# Nanobody mutants against an Hpt domain-containing protein

Target, an Hpt domain-containing protein from Clostridia: MSKNKVYIDPDLEFLIPQFLENREEDIQRLKKLLQESEFDQIIIIGHSLKGSGGGYGFDYLTEIGSKIEKNAEAKNKEEIKNLISELKNYLDNIEIIYEDQ

Starting nanobody (numbered sequentially, not by an antibody scheme): EVQLVESGGGLVQPGGSLTLSCAASGSKVSDHQMAWYRQAPGKKRELVAGILPNGSTVYADSVKGRFTISRDNAKNSVYLQMNSLRAEDTAVYYCAVAILEGRLKLHWGQGTLVTVSS

The two are predicted to dock like this:
Amino acid sequence: MSKNKVYIDPDLEFLIPQFLENREEDIQRLKKLLQESEFDQIIIIGHSLKGSGGGYGFDYLTEIGSKIEKNAEAKNKEEIKNLISELKNYLDNIEIIYEDQ
Amino acid sequence: EVQLVESGGGLVQPGGSLTLSCAASGSKVSDHQMAWYRQAPGKKRELVAGILPNGSTVYADSVKGRFTISRDNAKNSVYLQMNSLRAEDTAVYYCAVAILEGRLKLHWGQGTLVTVSS
């Protein structure tokens, strides 16, 4: 299954615009926190992405969130930077398909 | 166990007003996305209005300016104020709550009938 395709119940469509806006805000916060070396706060955002991704059906967000969390625990700035770029690319290329599950 | 009980439906003339109520139990309305949907005979269920935990609201284009969703956290209830009613607003109206149970899922009330007719 393509990581860029996300299947969502049509009745939940009204939630998706705010969910995606919140993810764009997460990217901006992650960039700032990384510049400031605030790894503890990056861990918190990574954990939140992991949980919210799975709940909304964005399984690749769960994967990216987990990687951000682990690399923030390891204080690996370069990998976190790469993961933020990967997150942005994922959000820019998502194809949401509304169908009953 | 979440339960939603809608009330306030009835027969109303075109141009009239009606207030629907949704009493929730088993979950706090302030913690969840809540919404009103409607289903007219022979049509698919459609979103009418939604309210998010932060208080932000969304509306279907067909009801903007006429309907208002609101929430009373103390009464654990959600309301739909319907003004300037039209025949095309005739439908069964359902309250729904989105709850995370592994995946985000809607829980539905039993519905309340609104009939707009002369």

All structures and binding outcomes here are computational estimates, and none has been measured.

## CDR3 position 103

As for R103H, the binder is predicted to end up binding worse than the starting design, which is the running best. Binder Arg103, in CDR3, forms a salt bridge with target Asp59, hydrogen-bonds to the backbone of target Gly54 and rests against target Gly57. With histidine, the complex cannot be placed with confidence. Histidine is shorter and mostly neutral, so it probably cannot stand in for arginine's charged tip.

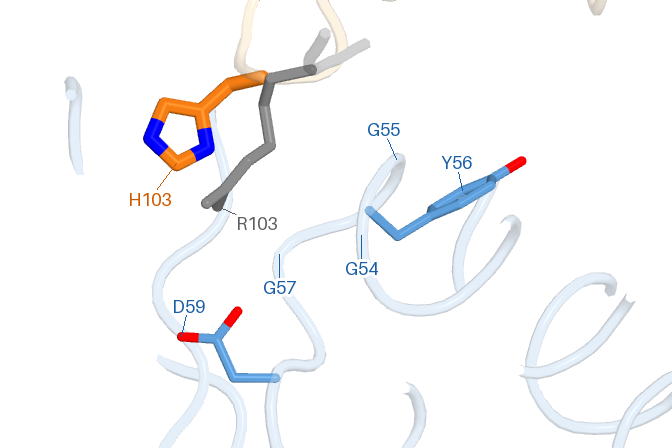
R103H near target Gly54, Gly57 and Asp59, with the old side chain in gray, the new one in orange and target residues in blue. Each close-up shows one of several predicted models, with close polar atoms joined by dashes; only those that persist from model to model count as bonds in the text.

Consider R103S. Relative to the running best, the predicted affinity is lowered. No reliable binding arrangement emerges, so serine's contacts are unknown. Its hydroxyl can hydrogen-bond, but sits so close to the binder's backbone that it likely falls short of target Gly54 and Asp59.

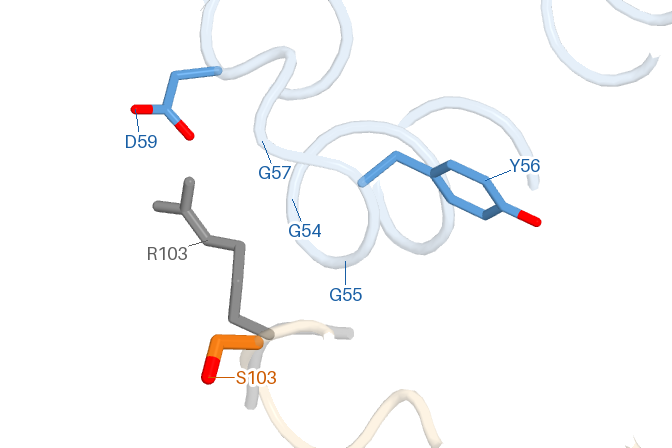
R103S laid onto the earlier design's pose, with target Gly54, Gly57 and Asp59.

Mutant R103Q, modelled against the target, shows a loss in affinity. Glutamine keeps more of arginine's length and can donate hydrogen bonds, yet the binder's placement is again uncertain. This suggests that a fairly long polar side chain is not enough without arginine's full reach or its charge opposite target Asp59.

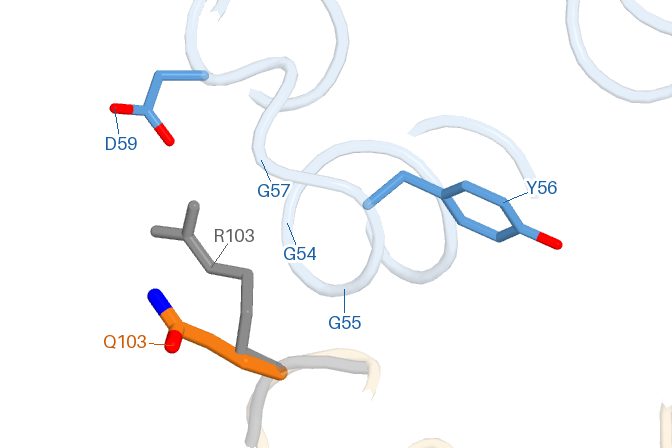
R103Q beside target Gly54 through Gly57 and Asp59.

Carrying Q33W and R103S, the modelled complex appears less stable than the running best. Binder Gln33, in CDR1, lies against target Leu15 and hydrogen-bonds to target Tyr56. This mutant puts a bulky ring there while also removing the arginine, and yields no trustworthy pose. Since R103S is unfavorable alone, the result says little about tryptophan at 33.

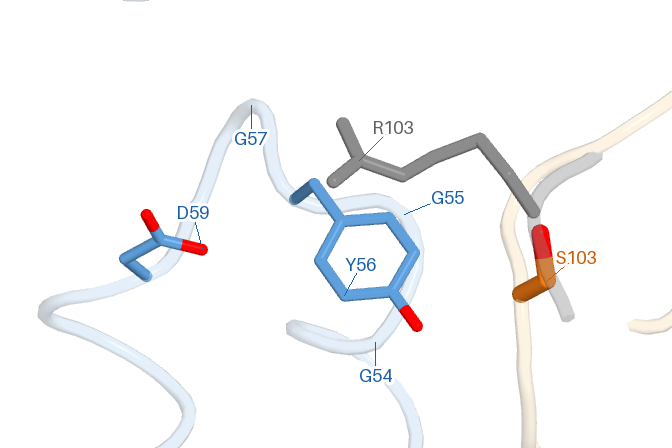
The R103S swap of the double mutant, with target Gly54, Gly57 and Asp59.

Checked in silico, R103L looks like a downgrade. Leucine could imitate the hydrocarbon stem of binder Arg103, but offers nothing polar to target Asp59 or the backbone of target Gly54. The geometry is too uncertain to read, though the result fits the idea that arginine's tip matters. The starting design remains the running best.

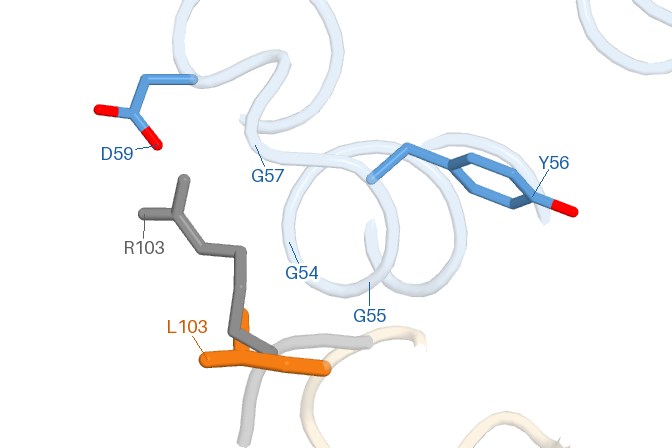
R103L with target Gly54, Gly57 and Asp59.

## CDR3 positions 100 and 106

As for M34A with L100M, the binder is expected to bind about as well as before. Binder residue 34, in CDR1, only grazes target Phe14 as either methionine or alanine. In CDR3, Leu100 sits against target Gly55, and Met100 keeps that contact while also reaching target Tyr56. Meanwhile, binder Arg103 loses its salt bridge to target Asp59. The gain and loss may offset each other, but the swaps cannot be judged separately, and neither is carried forward.

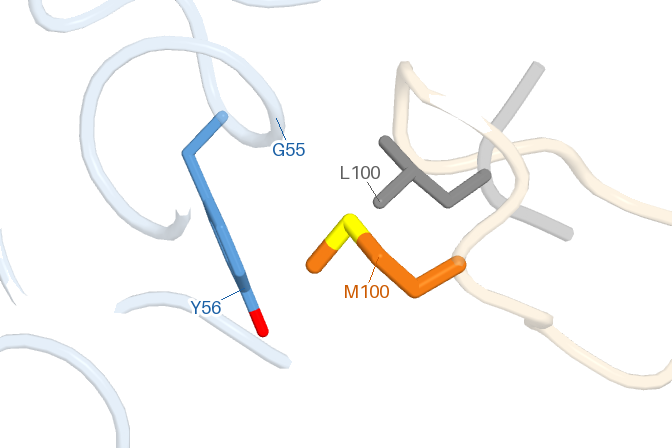
L100M with target Gly55 and Tyr56.

Consider L106P. Computed affinity drops below that of the running best. Binder Leu106, late in CDR3, leans on target Asp11 and Leu12, whereas the proline mutant has no dependable pose. Proline reaches less far, lacks a backbone NH and restricts the chain, so lost packing and a changed loop shape are both plausible causes.

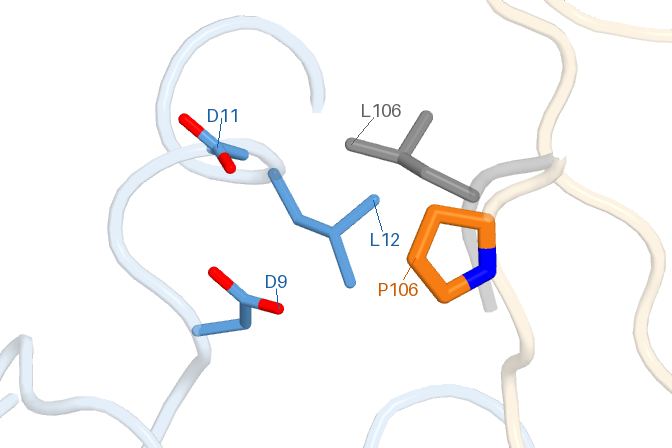
L106P laid onto the earlier design's pose, with target Asp9, Asp11 and Leu12.

Mutant L106R gives a predicted loss in affinity. A positive charge might seem a good partner for target Asp11, but no convincing complex forms in the prediction. That aspartate already pairs with Arg45 of the binder's framework, and a nonpolar side chain at 106 probably suits target Leu12 better.

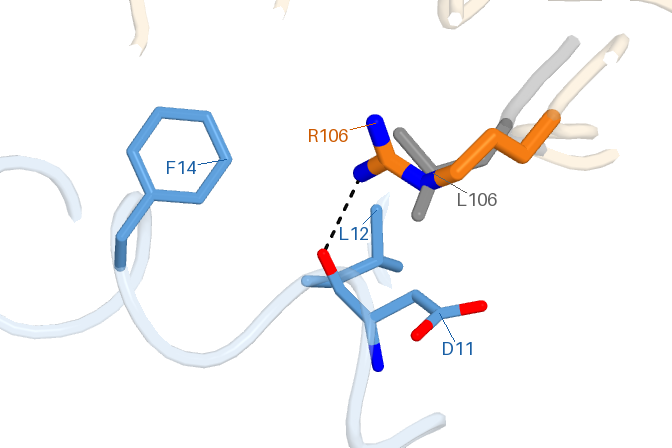
L106R with target Asp11, Leu12 and Phe14.

With L100H, the predicted complex appears less stable than the running best. Binder Leu100 covers target Gly55, where the absence of a side chain lets it approach the helix backbone closely. Histidine's contacts cannot be assigned reliably, but a rigid, polar ring may fit that surface less well than an aliphatic chain.

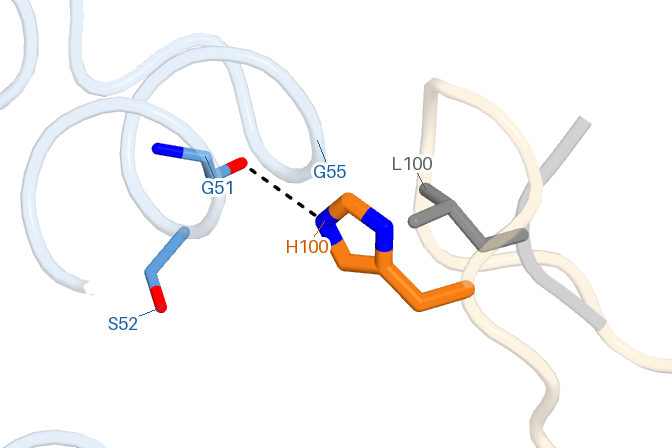
L100H with target Gly51, Ser52 and Gly55.

Checked computationally, L100M with L106P looks like a step down. Both binder leucines are replaced, one facing target Gly55 and the other target Asp11 and Leu12, and the way the chains meet is left in doubt. Proline is the likelier cause, because it is unfavorable alone, while Met100 is tolerated alongside M34A. The running best is still the starting design.

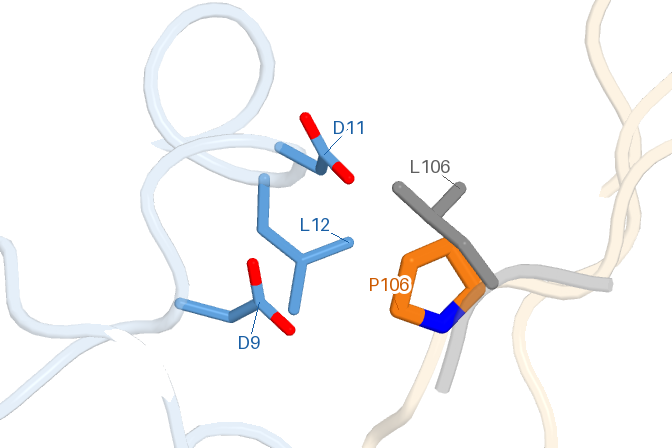
The L106P swap of the double mutant, with target Asp9, Asp11 and Leu12.

## CDR1 and CDR2 along target Leu15 and Gln18

As for Q33P, the binder ends up binding far better in the prediction. Binder Gln33 touches target Leu15 and hydrogen-bonds to target Tyr56, while Pro33 keeps the leucine contact and gives up the hydrogen bond. The contacts alone do not explain so large a gain. A compact nonpolar ring may suit target Leu15 better than an amide that must shed water, and proline may also hold the loop in a useful shape. Q33P is carried forward into the new running best.

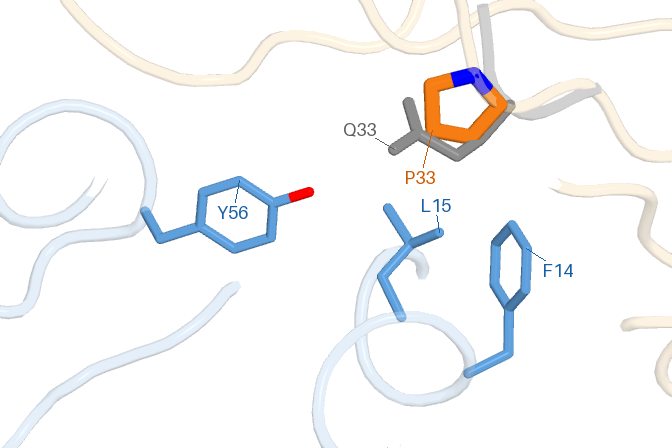
Q33P with target Phe14, Leu15 and Tyr56.

Consider S56E. Against the running best, now bearing Pro33, the modelled affinity is lowered. Binder residue 56, in CDR2, makes only glancing contact with target Gln18 before and after. Elsewhere, binder Arg103 picks up contact with target Gly57, which offers no reason for a loss. One possibility is that extra negative charge is unwelcome on an already acidic target. Ser56 stays.

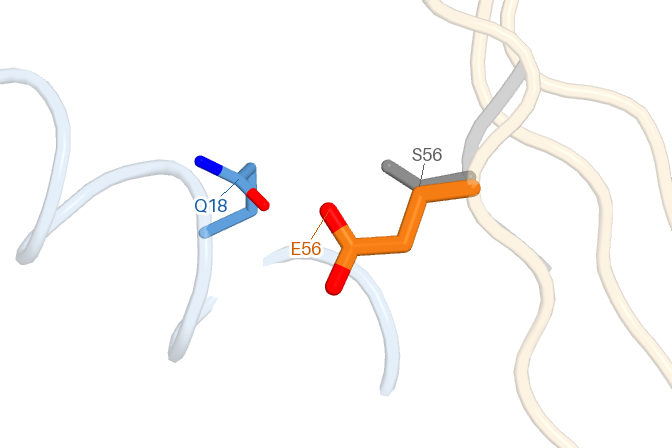
S56E with target Gln18.

## CDR3 against target Gly55 and Tyr56

Mutant L104Y, evaluated against the target, shows a large loss in predicted affinity. Binder Leu104 nestles against target Leu12 and Tyr56, and its backbone hydrogen-bonds to that of target Gly55. Tyrosine preserves all of this and adds packing against the same glycine, so no missing contact accounts for the result. The larger ring may crowd the site or bury its hydroxyl unfavorably.

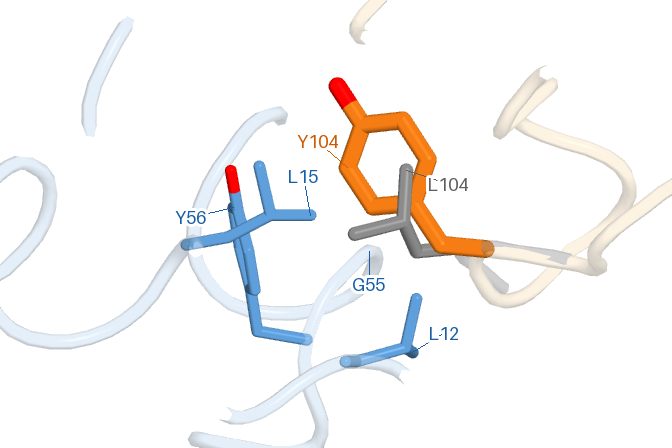
L104Y with target Leu12, Leu15, Gly55 and Tyr56.

Carrying L104W, the computed complex appears far less stable than the running best. Tryptophan retains leucine's contacts, extends to target Leu15 and hydrogen-bonds to target Tyr56. Next door, however, binder Arg103 loses both its hydrogen bond to target Gly54 and its salt bridge to target Asp59. Together with tyrosine, this suggests a site sized for leucine, where a bigger residue touches more of the target but fits less well.

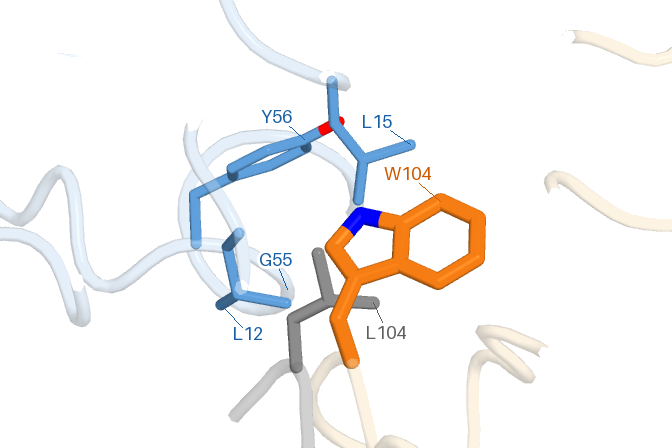
L104W with target Leu12, Leu15, Gly55 and Tyr56.

In silico, L100Y looks like a severe downgrade. Tyrosine lies on target Gly55 as leucine does, but binder Arg103 no longer hydrogen-bonds to the backbone of target Gly54. The ring may nudge the loop out of position. Both rings tried at 100 fare poorly, which points to a preference for an aliphatic side chain. The running best still carries Q33P alone.

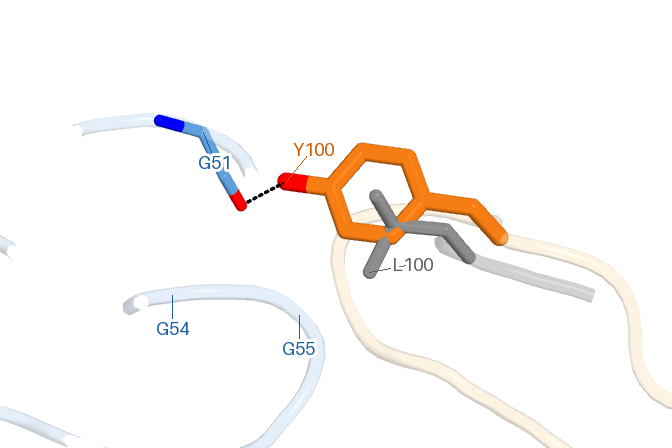
L100Y with target Gly51, Gly54 and Gly55.

## Lightly contacting CDR positions

As for M34T with S56V, the binder is predicted to bind better. Binder Thr34 just brushes target Phe14, and binder Val56 just brushes target Gln18, much like the residues they replace, so the contacts leave the gain unexplained. Both new side chains are beta-branched and favor extended backbone, which might steady the binder locally. Neither is tested alone, so the credit belongs to the pair, and both join the running best.

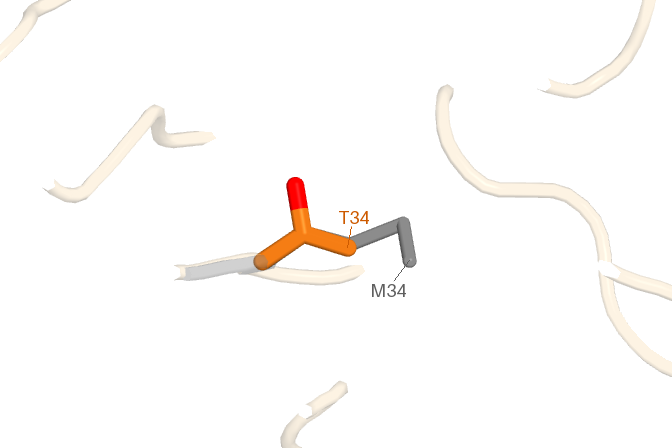
M34T, with no target residue close enough to be drawn.

Consider G102D. Relative to the updated running best, expected affinity is sharply lowered. Binder Gly102, in CDR3, skims target Gly54 and Gly55, whereas Asp102 sits in marginal contact with target Arg23 and the binder shifts on the target. Binder Ala98 now meets target Leu15, and binder Leu104 meets target Phe19. In exchange, binder Arg45 loses its salt bridge to target Asp11, and binder Leu52 and Leu100 come off target Gln18 and Gly55, respectively. Glycine may permit a turn or a close approach that aspartate cannot, and it is retained.

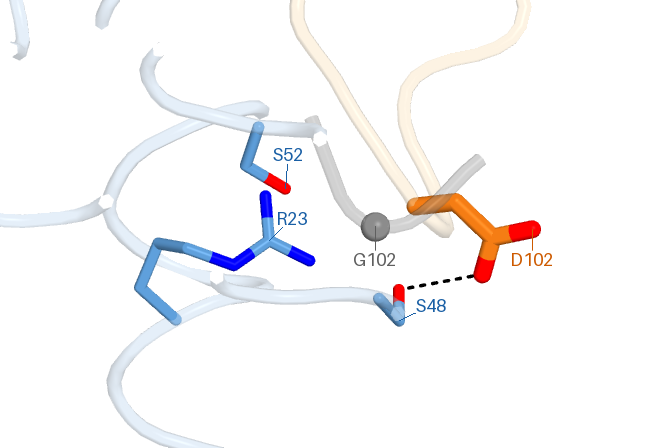
G102D, with the old binder laid onto the new pose, beside target Arg23, Ser48 and Ser52.

The mutant combining V56N and L106P shows a large computed loss in affinity. Binder Asn56 gains a hydrogen bond to target Gln18, which valine hardly reaches. Binder Pro106, however, gives up leucine's packing on target Asp11 and Leu12, keeping only a faint touch on the latter, and binder Arg103 loses its salt bridge to target Asp59. Proline is the likely liability given its result alone, while the effect of Asn56 remains unknown. Neither swap is kept.

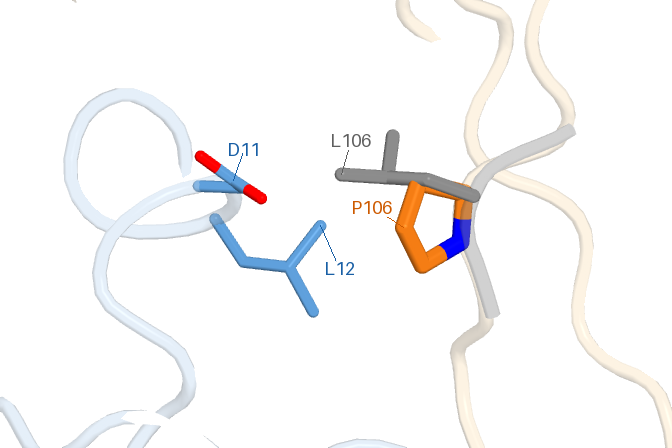
L106P with target Asp11 and Leu12.

Carrying A98I, the modelled complex appears more stable than the running best. Binder Ala98, near the start of CDR3, scarcely reaches target Leu12 and Leu15. Isoleucine settles against both and against target Phe14, although binder Leu52 loses its own contact with that phenylalanine. The larger aliphatic side chain probably fills space that alanine leaves open over this hydrophobic patch. A98I is carried forward.

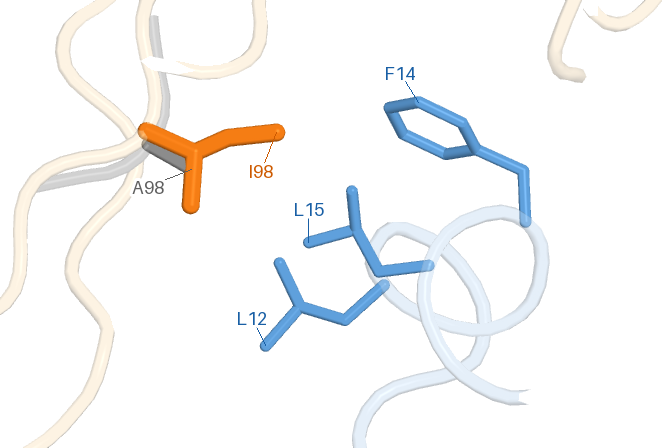
A98I with target Leu12, Phe14 and Leu15.

## The whole interface

The best design overall combines Q33P, M34T, S56V and A98I. It is predicted to bind far better than the starting nanobody, and its interface is modelled with confidence.

Final sequence: EVQLVESGGGLVQPGGSLTLSCAASGSKVSDHPTAWYRQAPGKKRELVAGILPNGVTVYADSVKGRFTISRDNAKNSVYLQMNSLRAEDTAVYYCAVIILEGRLKLHWGQGTLVTVSS

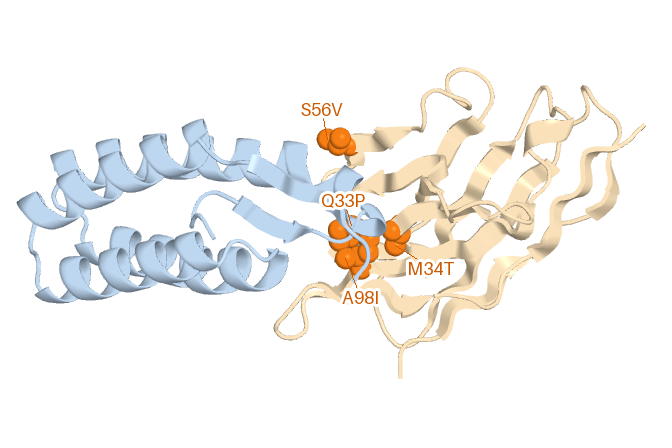
The whole final complex, with the target in pale blue, the binder in pale orange and the side chains that differ from the start as orange spheres.

## What the target wants from a binder

The predictions favor close nonpolar cover over target Leu12, Phe14 and Leu15. Binder Pro33 and Ile98 have the clearest support, since each improves predicted binding as a single swap. Binder Ala35, Leu47 and Val58 also surround target Phe14, and binder Leu52 rests on target Gln18, though none of these is varied.

Along target Gly54 to Asp59, the predictions favor keeping the CDR3 residues already in place. Binder position 103 does best with arginine, which bonds to both the backbone of target Gly54 and the side chain of target Asp59. Binder Leu104 adds packing on target Leu12 and Tyr56 and a backbone hydrogen bond to target Gly55. Binder position 100 suits leucine, or possibly methionine, and 102 is better left as glycine.

Around target Asp11, the modelled interface draws on the binder's framework, with a salt bridge from Arg45, a hydrogen bond from Tyr37 to the aspartate's backbone, and packing from Trp108. Leucine is favored at binder position 106, against target Asp11 and Leu12. At the margins, binder Thr34 and Val56 are favored as a pair.

On the binder, the predictions argue against replacing Arg103, and against aromatic rings at 100 or 104, proline or arginine at 106, glutamate at 56 and aspartate at 102. Added bulk is favored where a small side chain falls short of a hydrophobic surface, as at 98, and disfavored where leucine already appears to fit.